Student: The target is a Nonomuraea protein of peptidase inhibitor family I36: MRKSAKVLAAATLFAAGTVLAHPAPAMAAAYTPEAACAKESGRGGWTHVKDNRRTLKNGRSTWGYVYLMWNRGLQKNCVTVIKTAYAGTPTYTQAILHVQGGGAYRDPGTLTKKKYRYYAAAIGYGKGECVDFEGHTTDTRRDYGIASARRGKFMNCG

The starting design is an 86-residue minibinder: DNNDSDDKDDKIDFEKYSLEEIVDKLIAKAAPKEVAKMSNQKKYKLYFKALLILQDVLQENGLELTEEAAKEIERKIKKAAKKIAQ

Modelled complex:
């Protein structure tokens, strides 16, 4: 018993960091693209679609991933940026769902006042529309380093 | 709509343009030659950097886009564009 149940459970008031420190897969599970989209929307049922991931790199360093997700029940897409290198540290992070022939859904809209510790997720109506996706995240430097990607193709048309 | 002298000034009108259009105009004014040589991936990076610069300078200026703030934004965008284009 890794003491997680009985002894460490009592310490888990501030041991959200302890969960992070011990099981990277449990932290990754808490911030999988499915989990991020579910937390952001209040709904489960998010699934991967064709060609739905891009790596966010600064130079050769991976700082996160951006995913496009689909929810058949809601008829919505979710674009989520999942932070890795700076997970747990507030950094400017943005997810963008682009809809062909339409506008874009962004999280956040007021980026410079919104730093995220773990993820950003932009959700929008996507039934019958081709979509694209884009993500960004920064480091903590004053002259921000940036990791960015956009798929650059409208696909997944509903 | 008022077509007086304000339409002739080089001011950015937040009531007329979306934030995305404003960032695009600032990039095009500040760093047209640098952007013309960029891959799409570098352009996406520059757009996000420019948005952060715009928001930071506006916060420093009480959310007003004065001519002085716009020039500072353009200078910072051009500097960022040169680094990204390298």
């Amino acid at each position: 018993m890794r003491k997680s149940a009985k002894v460490l459970a009592a310490a888990t008031l501030f041991a959200a960091g302890t969960v992070l420190a011990h099981p990277a897969p449990a932290m990754a599970a808490a911030y999988t693209p499915e989990a991020a989209c579910a937390k952001e929307s209040g709904r489960g049922g998010w699934t991967h679609v064709k060609d739905n991931r891009r790596t966010l790199k600064n130079g050769r360093s991976t700082w996160g991933y951006v995913y496009l997700m689909w929810n058949r029940g809601l008829q919505k897409n979710c674009v989520t940026v999942i932070k890795t290198a700076y997970a747990g540290t507030p950094t400017y992070t943005q997810a963008i769902l682009h809809v062909q022939g339409g506008g874009a859904y962004r999280d956040p809209g007021t980026l410079t006042k919104k730093k995220y510790r773990y993820y950003a997720a932009a959700i929008g109506y996507g039934k019958g529309e081709c979509v694209d996706f884009e993500g960004h995240t920064t480091d903590t430097r004053r002259d921000y380093g940036i990791a960015s990607a956009r798929r650059g193709k409208f696909m997944n048309c509903g | 709509d008022n077509n007086d002298s304000d339409d002739k000034d080089d001011k950015i009108d937040f009531e007329k343009y979306s934030l995305e259009e404003i960032v695009d105009k600032l990039i095009a004014k500040a760093a047209p030659k640098e952007v013309a040589k960029m891959s799409n991936q570098k352009k996406y990076k520059l757009y996000f950097k420019a948005l952060l610069i715009l928001q930071d300078v506006l916060q420093e200026n009480g959310l007003e886009l004065t001519e002085e703030a716009a020039k500072e934004i353009e200078r910072k965008i051009k500097k960022a564009a040169k680094k990204i284009a390298q």

Where do they meet?

Tutor: Mainly along the binder's third helix, which lies against target Tyr92, Gln94, His136, Ile146, Ser148 and Arg150 in strands, and Asp143 and Tyr144 in a loop. All structures and binding effects here come from computation, not measurement.

Student: Binder Leu52, in helix 3, rests against target Tyr92 and Tyr144. What does L52F do?

Tutor: Predicted affinity falls sharply. The variant has no reliable placement, perhaps because a rigid ring fits poorly between those tyrosines.

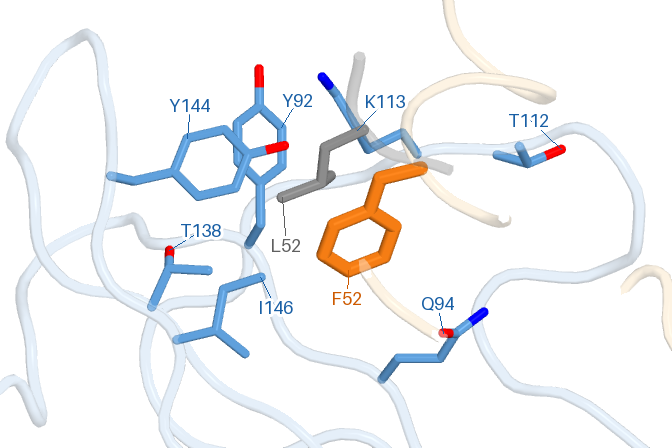
L52F near target Tyr92 and Tyr144, with the old side chain gray, the new one orange and target residues blue. Throughout, dashed lines are the polar contacts of just the one model drawn; some don't hold up in repeat predictions, and the text doesn't count them.

Student: On the same helix, Asp56 hydrogen-bonds to target Tyr144. How about D56I?

Tutor: It is strongly disfavored by the calculation. The pose is uncertain, but isoleucine's side chain cannot make that bond, a plausible cost.

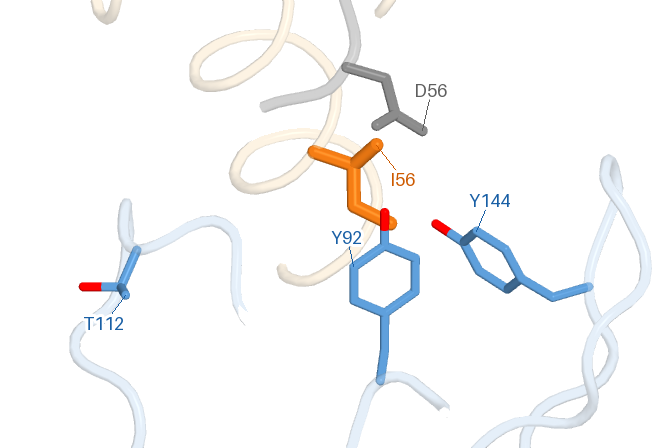
D56I beside target Tyr92, Thr112 and Tyr144.

Student: Tyr44, also in helix 3, lies against target Arg150. What about Y44F?

Tutor: It is predicted to bind worse, with no dependable pose. Only the hydroxyl is removed, so that polar tip may contribute.

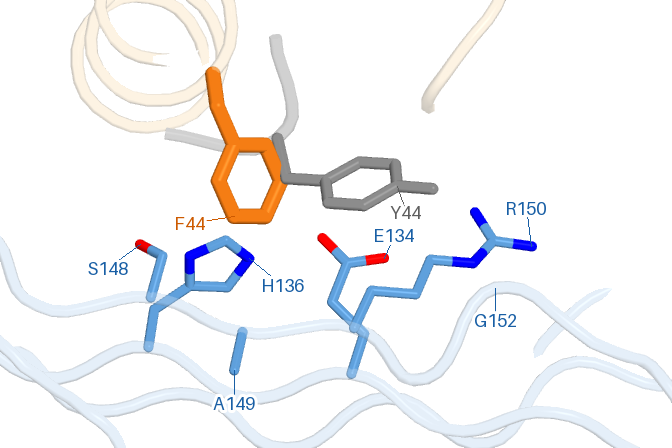
Y44F with target Glu134, His136 and Arg150.

Student: And L52Y, at the leucine touching target Tyr92 and Tyr144?

Tutor: That is inferior by the score to the start. Its contacts are unclear, though again a ring seems less suitable than leucine.

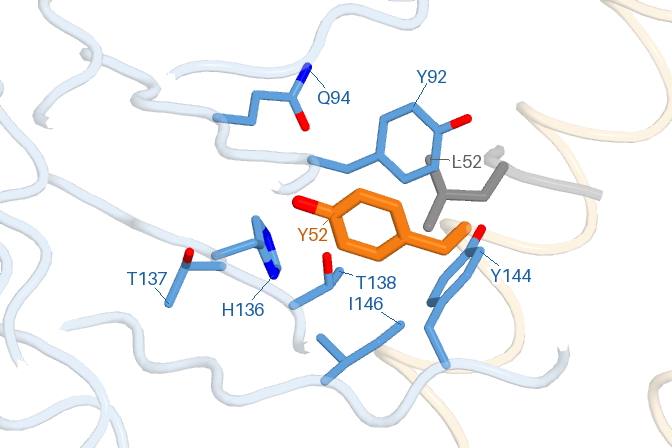
L52Y near target Tyr92, Tyr144 and Ile146.

Student: Binder Phe48, in helix 3, nestles among target Tyr92, Gln94, His136 and Ile146. What happens with F48L?

Tutor: The edit is predicted to be highly deleterious. No trustworthy pose emerges; leucine is hydrophobic but probably too small to cover this patch.

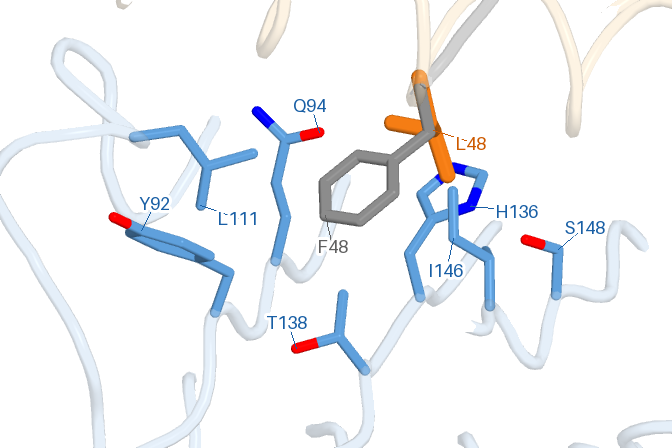
L48 of F48L overlaid on Phe48, among target Tyr92, Gln94, His136 and Ile146.

Student: Glu20, in binder helix 1, packs against target Arg106 and forms a salt bridge with it. What of E20W?

Tutor: Predicted affinity falls, and the binding mode is unresolved. Losing the charge pair is a likely reason.

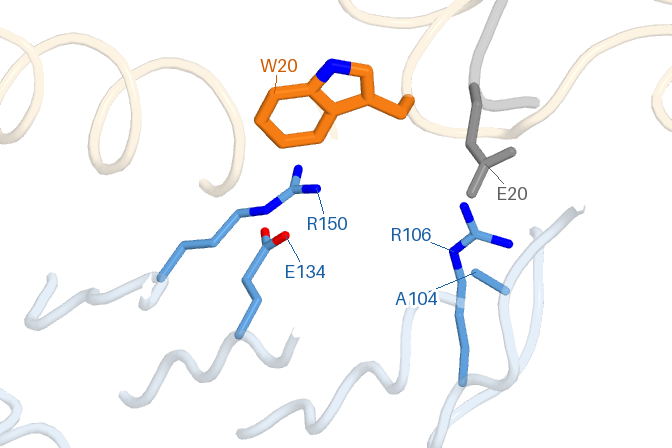
E20W near target Arg106, Glu134 and Arg150.

Student: Back at the tyrosine against target Arg150, how does Y44S fare?

Tutor: The calculation disfavors it and cannot place it confidently. Serine keeps a hydroxyl but presumably lacks the ring's reach and surface.

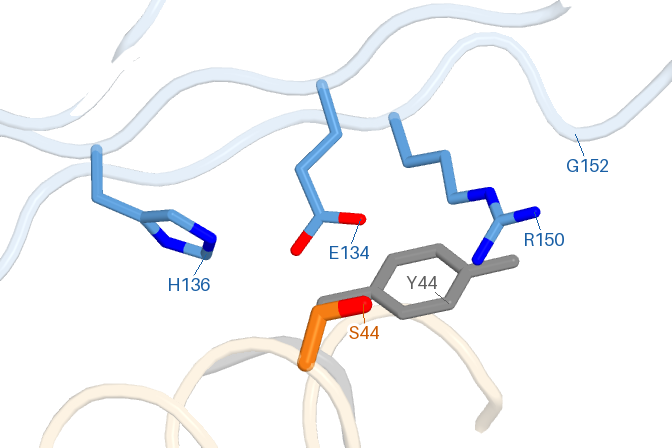
Y44S with target His136 and Arg150.

Student: What if D56M replaces the aspartate bonded to target Tyr144?

Tutor: It is predicted to bind far worse. The geometry is uncertain, but methionine, like isoleucine, removes the carboxylate, suggesting that this group matters.

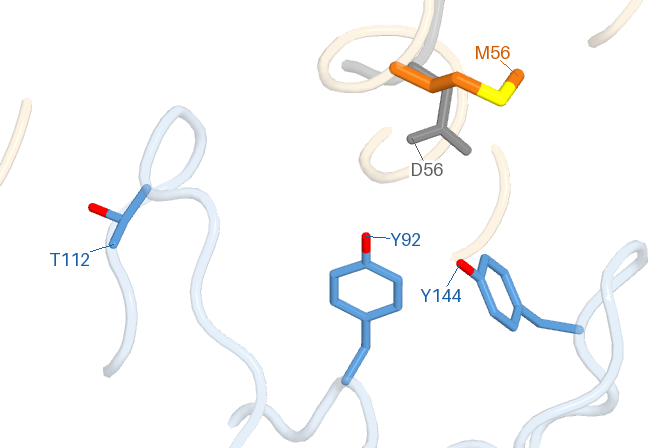
D56M beside target Tyr92 and Tyr144.

Student: And Y44R, where the ring meets target Arg150?

Tutor: By the score it is inferior, and its pose is unsettled. It gives up aromatic packing and may bring like charges together.

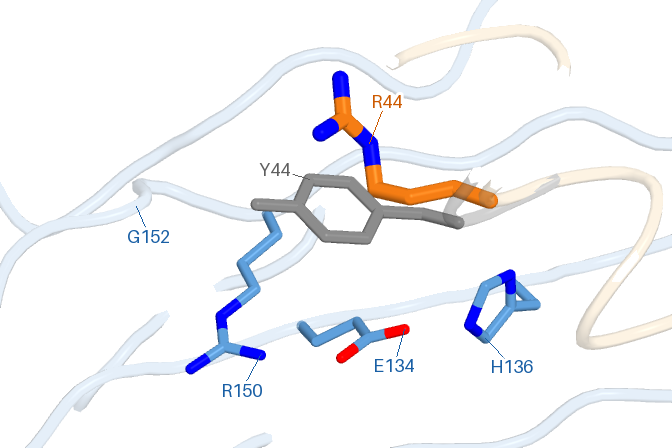
Y44R near target Glu134 and Arg150.

Student: What does F48E do at the patch around target Tyr92 and Ile146?

Tutor: Predicted affinity falls steeply, leaving no credible pose. The ring is lost, and partly burying a charge could add a penalty.

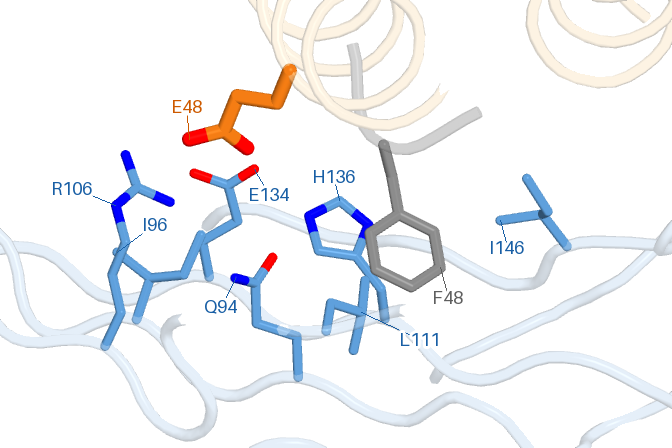
F48E in overlay, near target Gln94, His136 and Ile146.

Student: How about Y44I, again at the contact with target Arg150?

Tutor: It is predicted to be deleterious, with no reliable contacts to inspect. Each replacement lacks tyrosine's combination of ring and hydroxyl, which may be what counts. The start remains the best design so far.

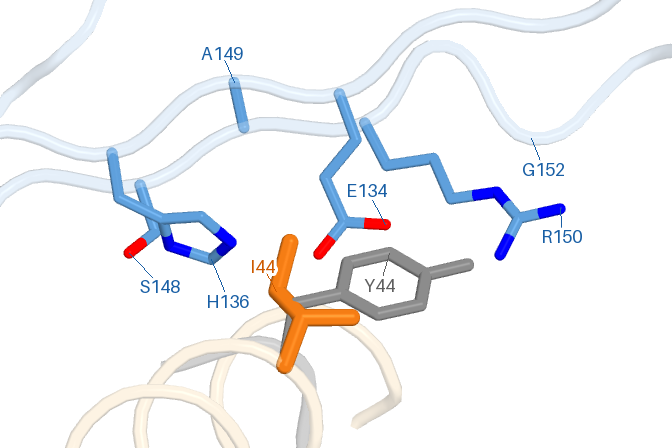
Y44I with target His136, Ser148 and Arg150.

Student: Binder Ser18, in the loop just before helix 1, has no lasting target contact. What does S18D do?

Tutor: It is predicted to bind far better and becomes the best design so far. Asp18 makes no steady contact either, but the pose shifts. Binder Asn2 now packs against target Tyr116 and hydrogen-bonds to the backbone of target Arg117, while binder Glu20 loses its packing on target Arg106. Aspartate might cap the helix or suit the target's positive charge, but no direct contact explains its effect.

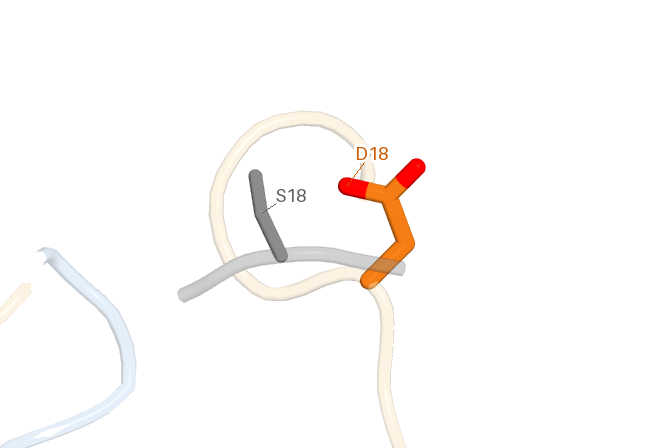
S18D in overlay, with no target residue close enough to draw.

Student: With S18D carried forward, what about D1Q? Asp1, at the tip of the binder's N-terminal loop, only grazes target Arg117 and Tyr118.

Tutor: Predicted affinity rises, making D1Q/S18D the best design so far. Gln1 packs against target Tyr118 and hydrogen-bonds to it, probably helped by its longer, neutral side chain. Binder Asn3 takes over from Asn2 in packing on target Tyr116 and pairing backbones with target Arg117, while Asn2's backbone bonds to that arginine.

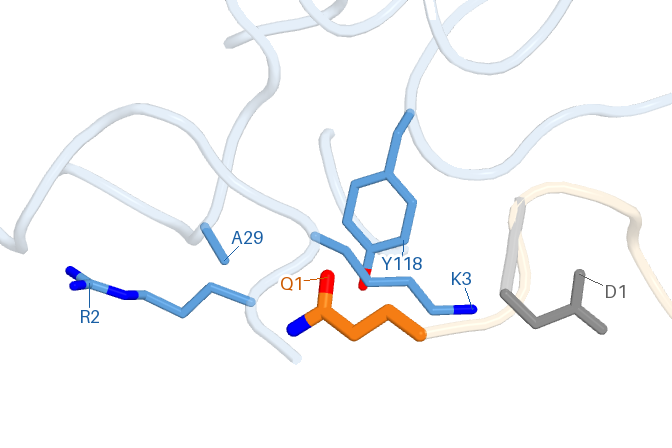
D1Q beside target Tyr118.

Student: In that design, binder loop residue Asp10 touches target Lys114 and hydrogen-bonds to the backbone of target Lys115. What follows from D10A?

Tutor: It is disfavored by the calculation. Ala10 holds no steady contact, and although binder Asn2 picks up target Tyr119, the loop loses other contacts with target Arg117, Tyr118 and Tyr119. The aspartate may pin this loop in place.

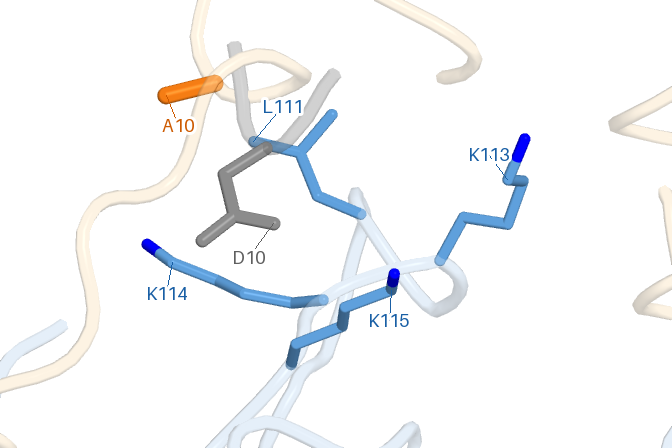
D10A near target Lys114 and Lys115.

Student: Asp6, in the same loop, just brushes target Arg117. And D6E?

Tutor: That variant is predicted to bind worse. Glu6 finds no stable partner, binder Asp7 loses its salt bridge to target Lys115, and binder Asp10 lets go of target Lys114 and Lys115. With charge unchanged, the extra length may disturb the loop.

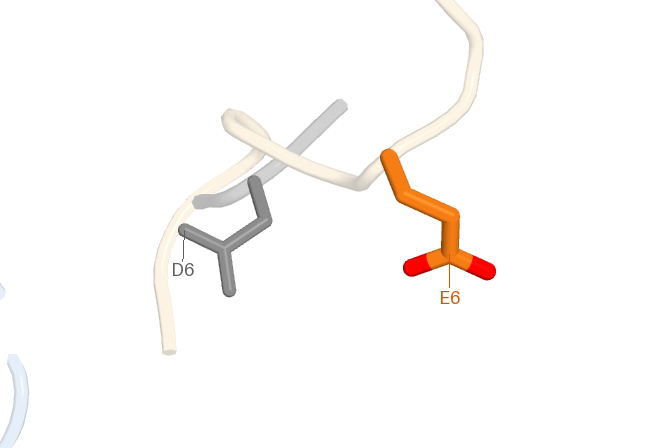
D6E in overlay, with no target residue within drawing range.

Student: Binder Glu20 now pairs with target Arg106 and leans on target Thr110. What does E20D give?

Tutor: A variant that is inferior by the score. The salt bridge survives, but the shorter side chain no longer packs on Thr110. Binder Leu19 touches that threonine instead, and binder Lys45 gains a bond to the backbone of target Ile146, apparently without compensating. Reach seems to matter alongside charge.

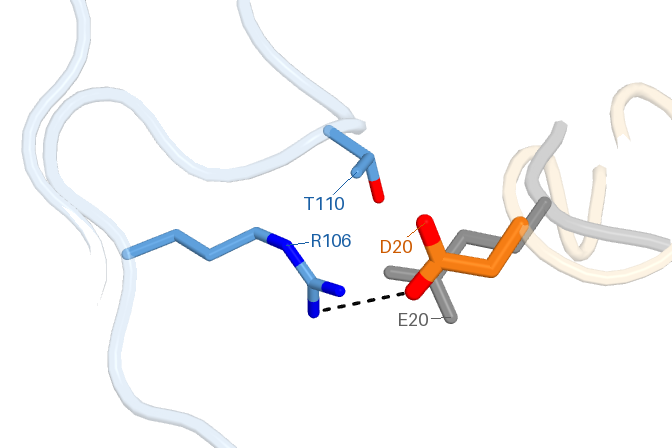
E20D with target Arg106 and Thr110.

Student: Ser5, in the binder's N-terminal loop, sits against target Pro90 and Lys115. How does S5D fare?

Tutor: Predicted affinity falls. Asp5 keeps Pro90 and gains a salt bridge to target Arg117, and binder Lys45 bonds to the backbone of target Ile146. However, binder residues 5, 7 and 10 lose their contacts with target Lys115, and Asn2 loses its bond to Arg117. Those losses probably outweigh the gains.

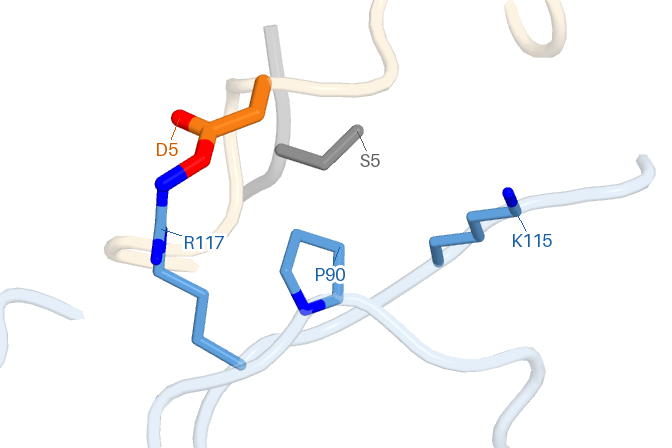
S5D among target Pro90, Lys115 and Arg117.

Student: Binder loop residue Glu15 scarcely reaches target Leu111. What about E15D?

Tutor: It is predicted to be about neutral and is not kept. Asp15 merely skims target Thr110, so there is probably little to gain or lose.

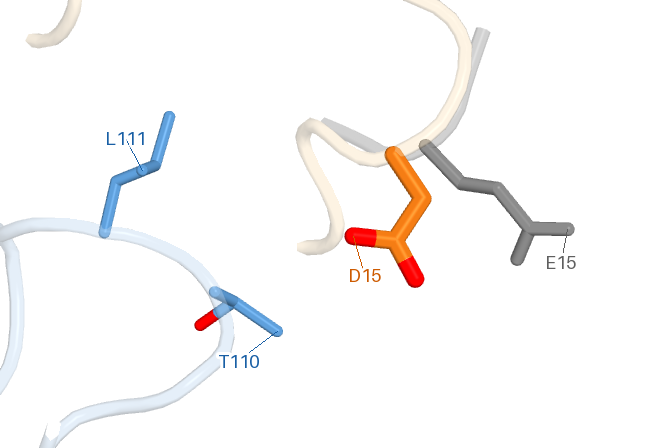
E15D near target Thr110 and Leu111.

Student: Which design is best overall?

Tutor: D1Q/S18D, which has a confidently modelled interface and is predicted to bind far better than the start: QNNDSDDKDDKIDFEKYDLEEIVDKLIAKAAPKEVAKMSNQKKYKLYFKALLILQDVLQENGLELTEEAAKEIERKIKKAAKKIAQ

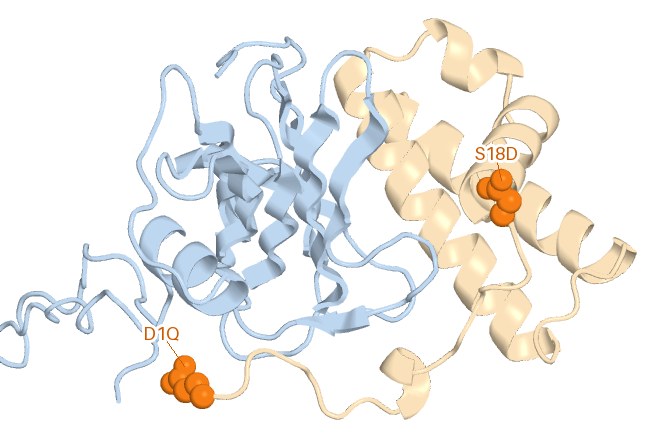
The final complex, target pale blue and binder pale orange, with the D1Q/S18D side chains as orange spheres.

Student: So what does this target want from a binder?

Tutor: On helix 3, the predictions favor aromatic Phe48 over target Tyr92, Gln94, His136 and Ile146, and aliphatic Leu52 against target Tyr92 and Tyr144. They also favor tyrosine at binder position 44, beside target Arg150, and the carboxylate of binder Asp56, which reaches target Tyr144 and Lys113 in the final model. Binder Lys45 and Lys49 make contacts too, but no variant tests them.

Elsewhere on the binder, they favor full-length Glu20 facing target Arg106, aspartate at position 18, and glutamine at position 1 against target Tyr118. The N-terminal loop runs along target Lys114 to Tyr119, held by small polar and acidic residues, including Asn3, Ser5, Asp7 and Asp10.

They disfavor most strongly losing the ring at binder position 48, hydrophobic residues at 56 and phenylalanine at 52. Even a new salt bridge is best avoided if the model shows it displacing the loop's existing contacts.